# Shaping a nanobody against a fungal gag-domain protein

The target is a retrotransposon gag domain-containing protein from Serpula lacrymans var. lacrymans, the dry rot fungus. The sequence here may cover just one domain, and the binding site is a helical surface bordered by loops.

Target sequence: MSNAAASKPTKFGQIVSFDGMPDQANRWILSAKAYFDINDTIYDLDKKKVFEALSHMEEGAALAWKETKLTEYTGLGKYPKWADFKTDFNGTFITANIKGRKEERGKKVEEANHPQQYN

Starting nanobody: QVQLVESGGGSVQAGGSLRLSCAASGYTDNIGLMAWFRQAPGKGDERVAVISVAVGITNYADSVKGRFTISQDNAKNTVYLQMNSLKPEDTALYYCASRYDDEDNKDYQNWGQGTQVTVSS

The two are predicted to dock like this:
Amino acid sequence: MSNAAASKPTKFGQIVSFDGMPDQANRWILSAKAYFDINDTIYDLDKKKVFEALSHMEEGAALAWKETKLTEYTGLGKYPKWADFKTDFNGTFITANIKGRKEERGKKVEEANHPQQYN
Amino acid sequence: QVQLVESGGGSVQAGGSLRLSCAASGYTDNIGLMAWFRQAPGKGDERVAVISVAVGITNYADSVKGRFTISQDNAKNTVYLQMNSLKPEDTALYYCASRYDDEDNKDYQNWGQGTQVTVSS
Repeated sequence: MSNAAASKPTKFGQIVSFDGMPDQANRWILSAKAYFDINDTIYDLDKKKVFEALSHMEEGAALAWKETKLTEYTGLGKYPKWADFKTDFNGTFITANIKGRKEERGKKVEEANHPQQYN
Repeated sequence: QVQLVESGGGSVQAGGSLRLSCAASGYTDNIGLMAWFRQAPGKGDERVAVISVAVGITNYADSVKGRFTISQDNAKNTVYLQMNSLKPEDTALYYCASRYDDEDNKDYQNWGQGTQVTVSS
């Protein structure tokens, strides 16, 4: 991770905004996870983590992805586990920074029968 | 496997300071959190401070906020607890713990044996 290239350093008590730039995505999602982990008395349900992370996606490709995911989760009537949300995020913004990222964001989570999320 | 070894405990008068160290060795690459816990006589465990290893953000129990500071030295795989303005109520066995960066498990997998801190009035 590049510490010098971060648009904002992680601070106590807050997750910074994510705009969808692939070179910042891994640092951002790890920082969000760290924030939830040190505040685990507040973030005791995965849906709280997922919605908090989405609330910081207000610009660019991140906003478009957020709107897609909120529509998807509302349509399914359930929310993903954090681990599955992170996998979907990584597939969209990190591992597919050039190839295939938009094809993955809806397919993995759209299925209502994802077993780990709602067993 | 991670091994955690604490040091720096001892006796101090109220108002004094101590600095605890926790050296991690073994398979440390996937540690996500390091934390300090304490157990006072007749009480359950209390997590007094926690740090995210990769990100460096921290949190504290209300009972120690403003007096204790957790920090890390990346090069030494070591986490510190600076304890200032110590009170008799801080008397406890202090031990460090680590949690792997695994999204589904909130438990700490590795625990040190602890170092005694005794604060006399």

Both chains are numbered sequentially, without an antibody numbering scheme. All structures and outcomes below are model predictions, untested in the lab.

The site centers on the target's helix around A34 and I38, with a loop around F12 on one side and a helix carrying W82, A83 and K86 on the other. The nanobody meets it mainly through its CDR2 and CDR3 loops. Each mutant is made from the best design so far and compared with it.

## CDR3 and its CDR1 neighbor

The first mutant changes D to E at position 102, a CDR3 residue that only grazes the target's K33. The model finds it about as likely to bind as the starting design, which stays in place. The glutamate also just skims that lysine, so extra length with the same charge seems to offer little.

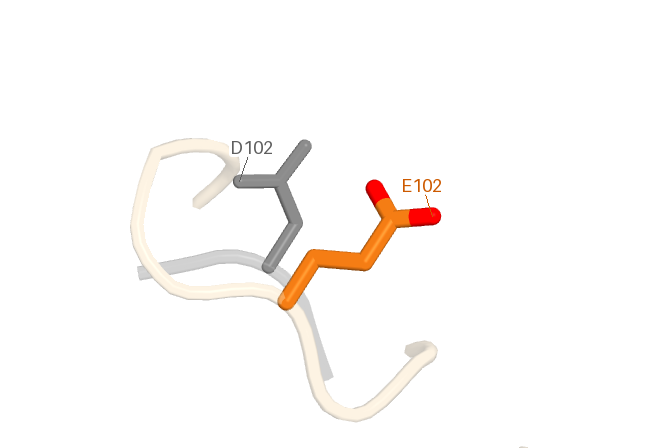
D to E at position 102, with no target residue near enough to draw; in the close-ups, old side chains are gray, new ones orange and target residues blue. Dashes in these pictures mark polar contacts in a single prediction; the description keeps to bonds found in a majority of the models.

Next come L to K at position 33 and E to D at position 103. The leucine, in CDR1, rests against the target's D37. The glutamate lies along the target's K33, W82 and A83 and forms a salt bridge with K86. This mutant is much less likely to bind, by the model, and is dropped. It has no reliable predicted placement on the target, so contacts cannot tell us which substitution is responsible.

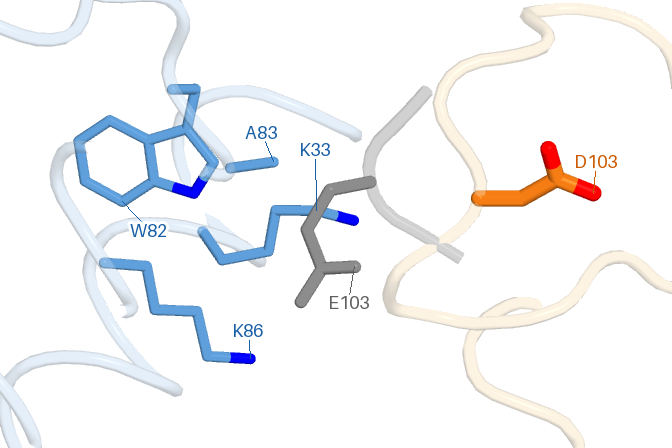
E to D at position 103, overlaid on the earlier pose beside the target's K33, W82, A83 and K86.

Another mutant pairs R to P at position 99 with D to G at position 104. The arginine forms a salt bridge with the target's D37, while the aspartate brushes A83. The predicted chance of binding falls sharply, and the pair is discarded. The model cannot settle on a complex. Losing the salt bridge may matter, and proline and glycine could both disturb the shape of CDR3.

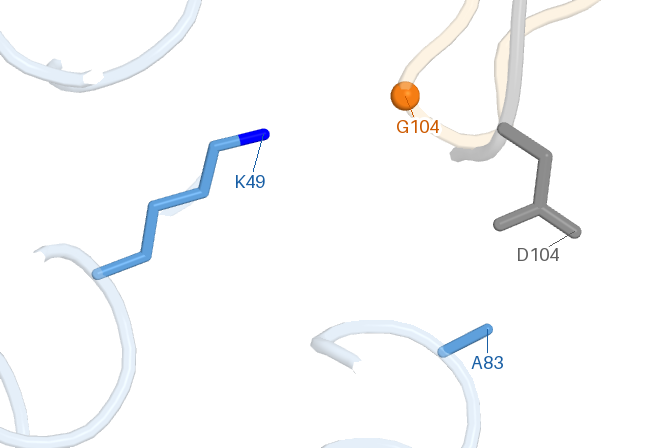
D to G at position 104, overlaid on the earlier pose near the target's K49 and A83.

Four substitutions now arrive together: L to V at position 33, S to F at 52, D to L at 101 and E to Y at 103. L33 and E103 sit as before, S52 lightly touches the target's A34 and I38, and D101 pairs with the target's K33. By the model, binding becomes far less likely, so the starting design stands. No dependable pose emerges. Removing two acids that face target lysines is a plausible cause, though neither change is isolated.

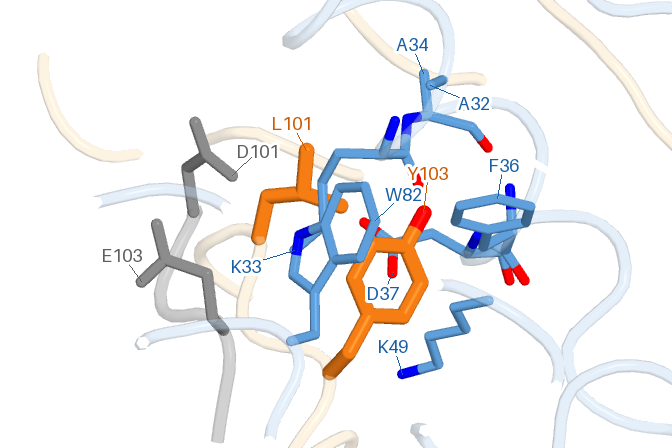
E to Y at position 103 and D to L at 101, overlaid on the earlier pose near the target's K33, D37, K49 and W82.

## CDR2 and the central helix

The next mutant combines V to W at position 55 with E to D at position 103. The valine, in CDR2, sits against the target's S31 and A34, and the glutamate bridges to K86. The model rates this one more likely to bind, and it becomes the best design so far.

The pose shifts, and the tryptophan extends along the target's helix to R27 and L30 while still covering S31 and A34. The shorter acid keeps the bridge to K86. Broader coverage by the ring is an appealing explanation, but the two substitutions share the credit.

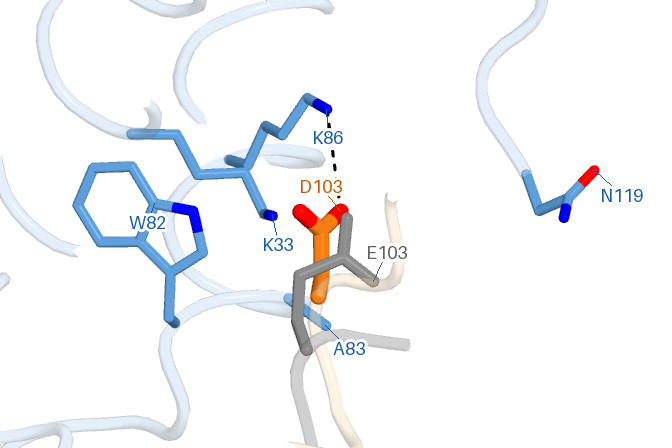
E to D at position 103, with the target's K33, W82, A83 and K86.

From there, one substitution changes I to V at position 57, where the isoleucine touches the target's A34 and I38. The result is less likely to bind, by the model, and isoleucine stays. In a shifted pose, valine meets the target's F12 and I38 but loses A34. The smaller side chain probably fills this hydrophobic patch less well.

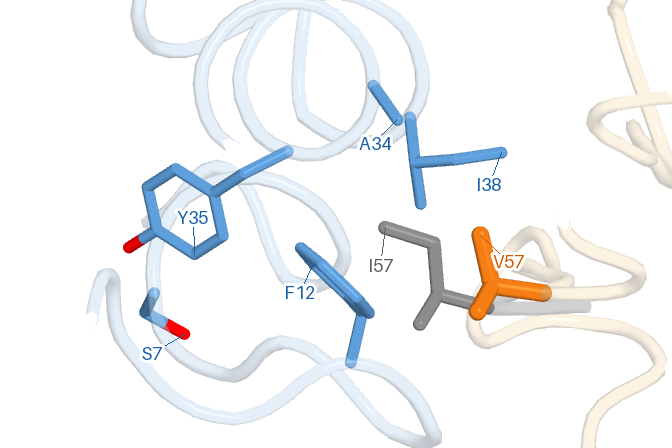
I to V at position 57, among the target's F12, A34, Y35 and I38.

L to K at position 33 then returns alone, replacing the leucine that leans on the target's D37. Predicted binding becomes much less likely, and the lysine is rejected. The model finds no convincing pose, even though a lysine beside an aspartate looks attractive on paper. The target's A34 and I38 are also close, so the charge may land in a spot too enclosed and nonpolar for it. This substitution could also account for the earlier result with the pair at 33 and 103.

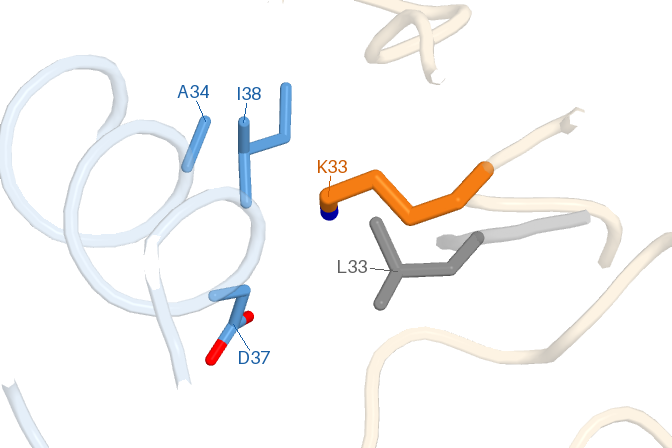
L to K at position 33, with the target's A34, D37 and I38.

The following mutant carries A to L at position 54, W to A at 55, I to L at 57 and D to E at 103. A54 has no lasting contact, W55 spans the target's helix from R27 to A34, I57 touches A34 and I38, and D103 pairs with K86. In the model, this combination is less likely to bind and goes no further.

The pose moves again. L57 reaches the target's A34, Y35 and I38, E103 keeps the salt bridge and adds a hydrogen bond to W82, and L54 stays clear of the target. A55 is left with a faint touch on A34, making the missing ring the likeliest cost.

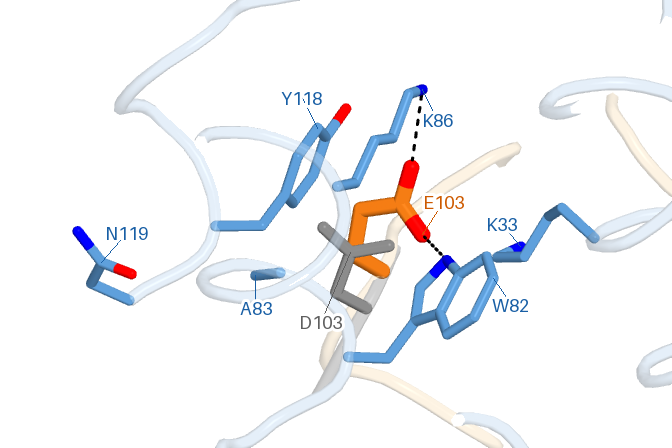
D to E at position 103, beside the target's K33, W82, A83 and K86.

## Between the helix and the F12 loop

Now comes I to W at position 57, again replacing the isoleucine on the target's A34 and I38. This mutant is more likely to bind, by the model, and takes over as the best design so far.

The tryptophan lies against the target's K11, F12 and G13 in the loop and S31, A34, Y35 and I38 in the helix, and it hydrogen bonds to the backbone of T10. The nanobody's S52 and N59 lose their packing against I38, but the trade appears worthwhile. A broad ring seems to span a space that isoleucine and valine only partly fill.

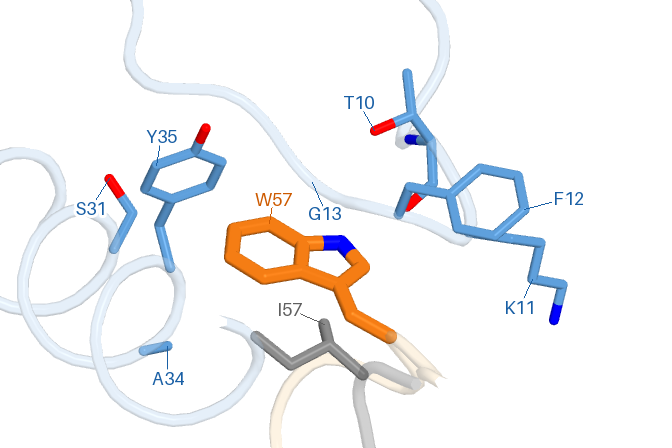
I to W at position 57, with the target's T10, K11, F12, G13, S31, A34 and Y35.

Next door, the substitution is T to E at position 58, whose backbone hydrogen bonds to the backbone of the target's K11. The predicted likelihood of binding is essentially unchanged, and threonine remains. Glutamate keeps the same bond, as expected for an interaction that uses no side chain, and forms no salt bridge with the lysine.

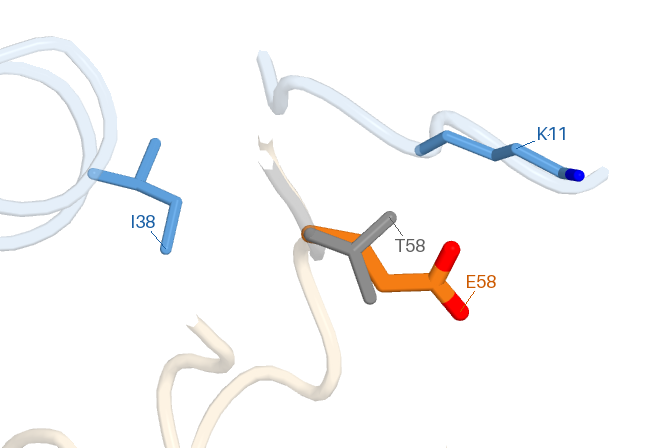
T to E at position 58, near the target's K11 and I38.

## Across the three loops

One mutant joins L to F at position 33 with K to R at position 106. The leucine contacts the target's D37, and the CDR3 lysine sits near the like-charged K49 of the target. The model judges it far less likely to bind, and neither substitution is kept.

F33 touches the target's D37 and I38, and R106 gains a salt bridge to D37 while remaining near K49. Elsewhere, the nanobody's R99 loses a bridge to the target's D40, and D103 loses contact with A83. The bulkier residues may unsettle their neighbors, but the contacts do not explain so large a drop.

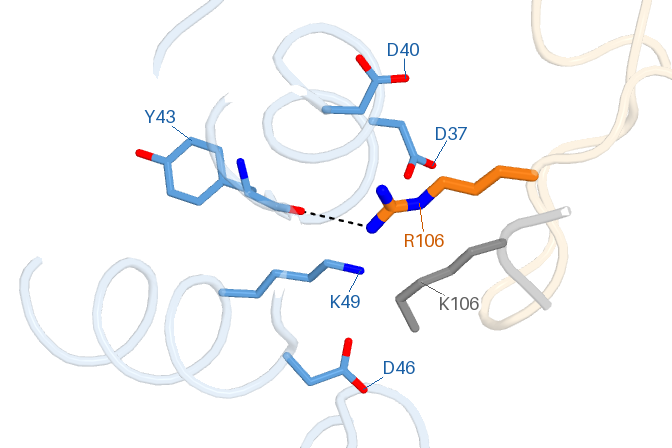
K to R at position 106, near the target's D37, D40, Y43, D46 and K49.

Another set changes A to L at position 54, W to V at 55, W to L at 57 and Y to L at 100. The tryptophans cover the target's helix and adjoining loop, while A54 and Y100 make no consistent contact. Binding is much less likely here, by the model, so the set is abandoned. V55 holds only the target's A34, L57 keeps A34, Y35 and I38 but loses the loop, and the other leucines find no partner. Giving up both rings probably leaves too much surface uncovered.

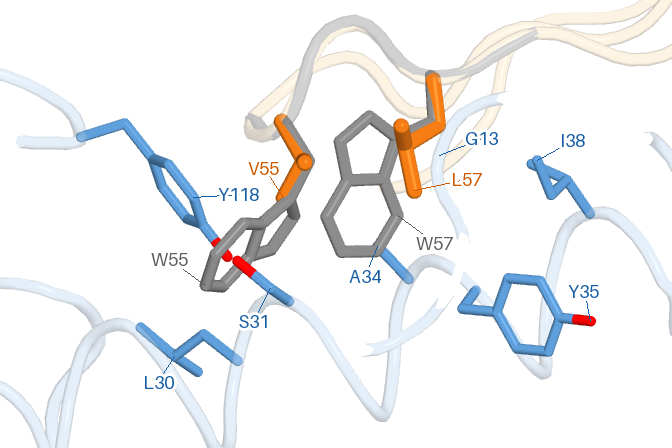
W to L at position 57 and W to V at 55, with the old binder overlaid on the new pose near the target's G13, S31, A34, Y35 and I38.

The next mutant brings W to Y at position 55, T to E at 58, D to N at 102 and D to Y at 104. On the target, W55 covers R27 through A34, T58 bonds to the backbone of K11, D102 makes a backbone hydrogen bond with K33, and D104 grazes A83. Together they make binding more likely in the model, and all four enter the best design so far.

Y55 covers just the target's S31 and A34. E58 and N102 preserve their hydrogen bonds, E58 also leans on K11, and Y104 settles against A83. The nanobody's K106 gains contact with the target's D40, while D101 loses its bridge to K33. Added packing and fewer acids in CDR3 may both help, but no single substitution can claim the gain.

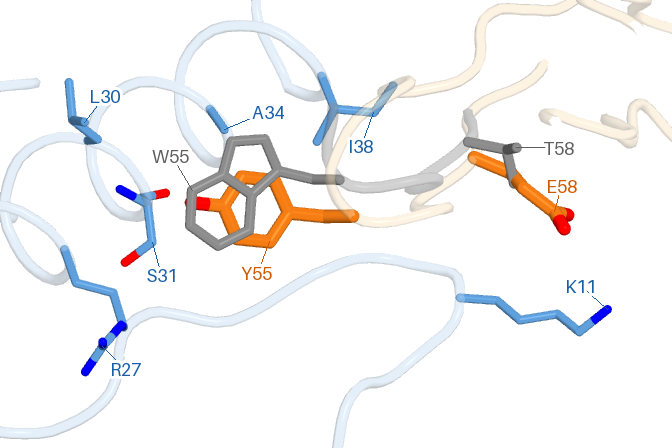
W to Y at position 55 and T to E at 58, with the target's K11, R27, L30, S31, A34 and I38.

## Around the target's D37 and I38

V to T at position 50 alters a CDR2 residue resting on the target's I38. The mutant is neither more nor less likely to bind, by the model, and valine is retained. Threonine has nearly the same shape and keeps the contact, which suggests there is tolerance for a hydroxyl here.

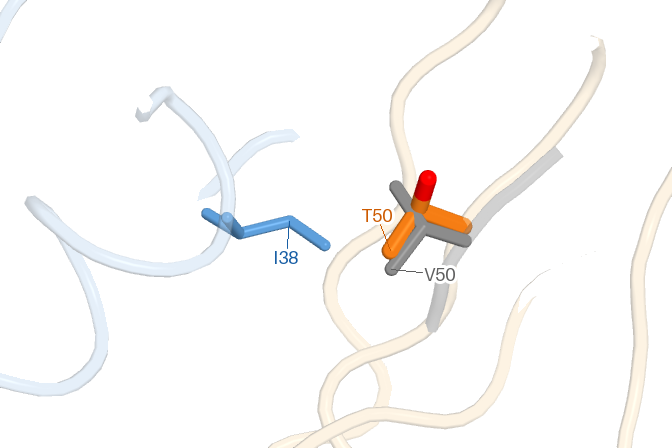
V to T at position 50, against the target's I38.

A broader mutant makes S to H at position 52, Y to S at 55, N to Y at 59 and D to P at 101. S52 skims the target's A34 and I38, Y55 covers S31 and A34, N59 hydrogen bonds to the backbone of I38, and D101 lies near the like-charged D37. The modelled chance of binding drops steeply, and nothing is carried forward. With no trustworthy pose, the cause stays open: crowding, a lost ring, a lost hydrogen bond or a distorted CDR3 could each contribute.

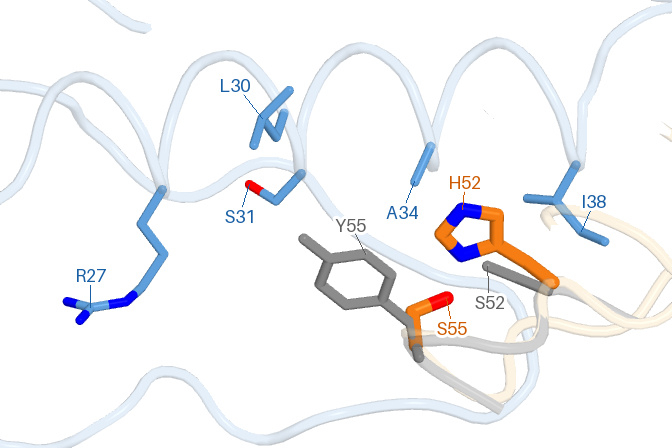
Y to S at position 55 and S to H at 52, overlaid on the earlier pose near the target's R27, L30, S31, A34 and I38.

Then come E to Y at position 58 and R to L at position 99. The glutamate lies along the target's K11, and the arginine pairs with D37. The model considers this mutant less likely to bind, and it is set aside. Y58 keeps both the backbone bond and the packing, whereas L99 has no stable contact. The nanobody's K106 also lets go of the target's D40, though D101 regains its bridge to K33. The lost arginine is the more probable cause.

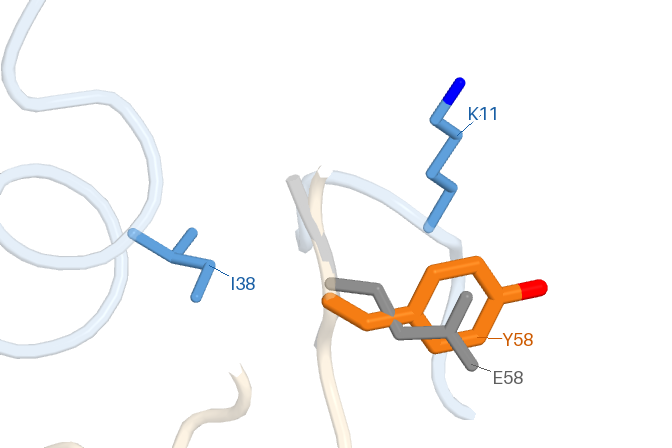
E to Y at position 58, near the target's K11 and I38.

## The overall best design

The best design carries Y55, W57, E58, N102, D103 and Y104 in place of the starting residues. By the model, it is far more likely to bind than the original, and its interface is predicted with confidence.

Final sequence: QVQLVESGGGSVQAGGSLRLSCAASGYTDNIGLMAWFRQAPGKGDERVAVISVAYGWENYADSVKGRFTISQDNAKNTVYLQMNSLKPEDTALYYCASRYDNDYNKDYQNWGQGTQVTVSS

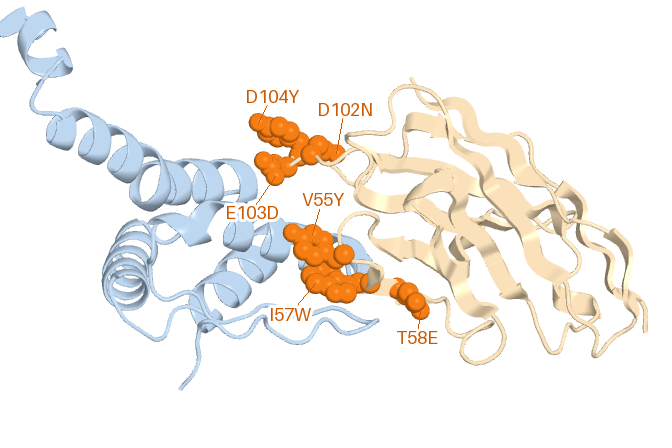
The whole final complex, with the target in pale blue, the nanobody in pale orange and side chains that differ from the start as orange spheres.

## What this target wants

The predictions favor aromatic side chains in CDR2. The clearest case is tryptophan at 57, spanning the target's K11 to G13 loop and the helix at A34, Y35 and I38. Tyrosine or tryptophan suits position 55, over the target's S31 and A34. Position 58 works mainly through its backbone, and position 50 accepts valine or threonine.

Around that core, the favored designs keep complementary charges: the nanobody's R99 with the target's D37, its framework R47 with D40, and an acid at 103 with K86. They also retain N59 for its bond to the target's I38 backbone. Tyrosine at 104 fits against the target's A83, though its benefit is never isolated.

The predictions argue against lysine at the nanobody's position 33, where leucine is the safest choice, and against shrinking 55 or 57. Removing R99 or putting proline in CDR3 also looks risky, although those changes appear only alongside others.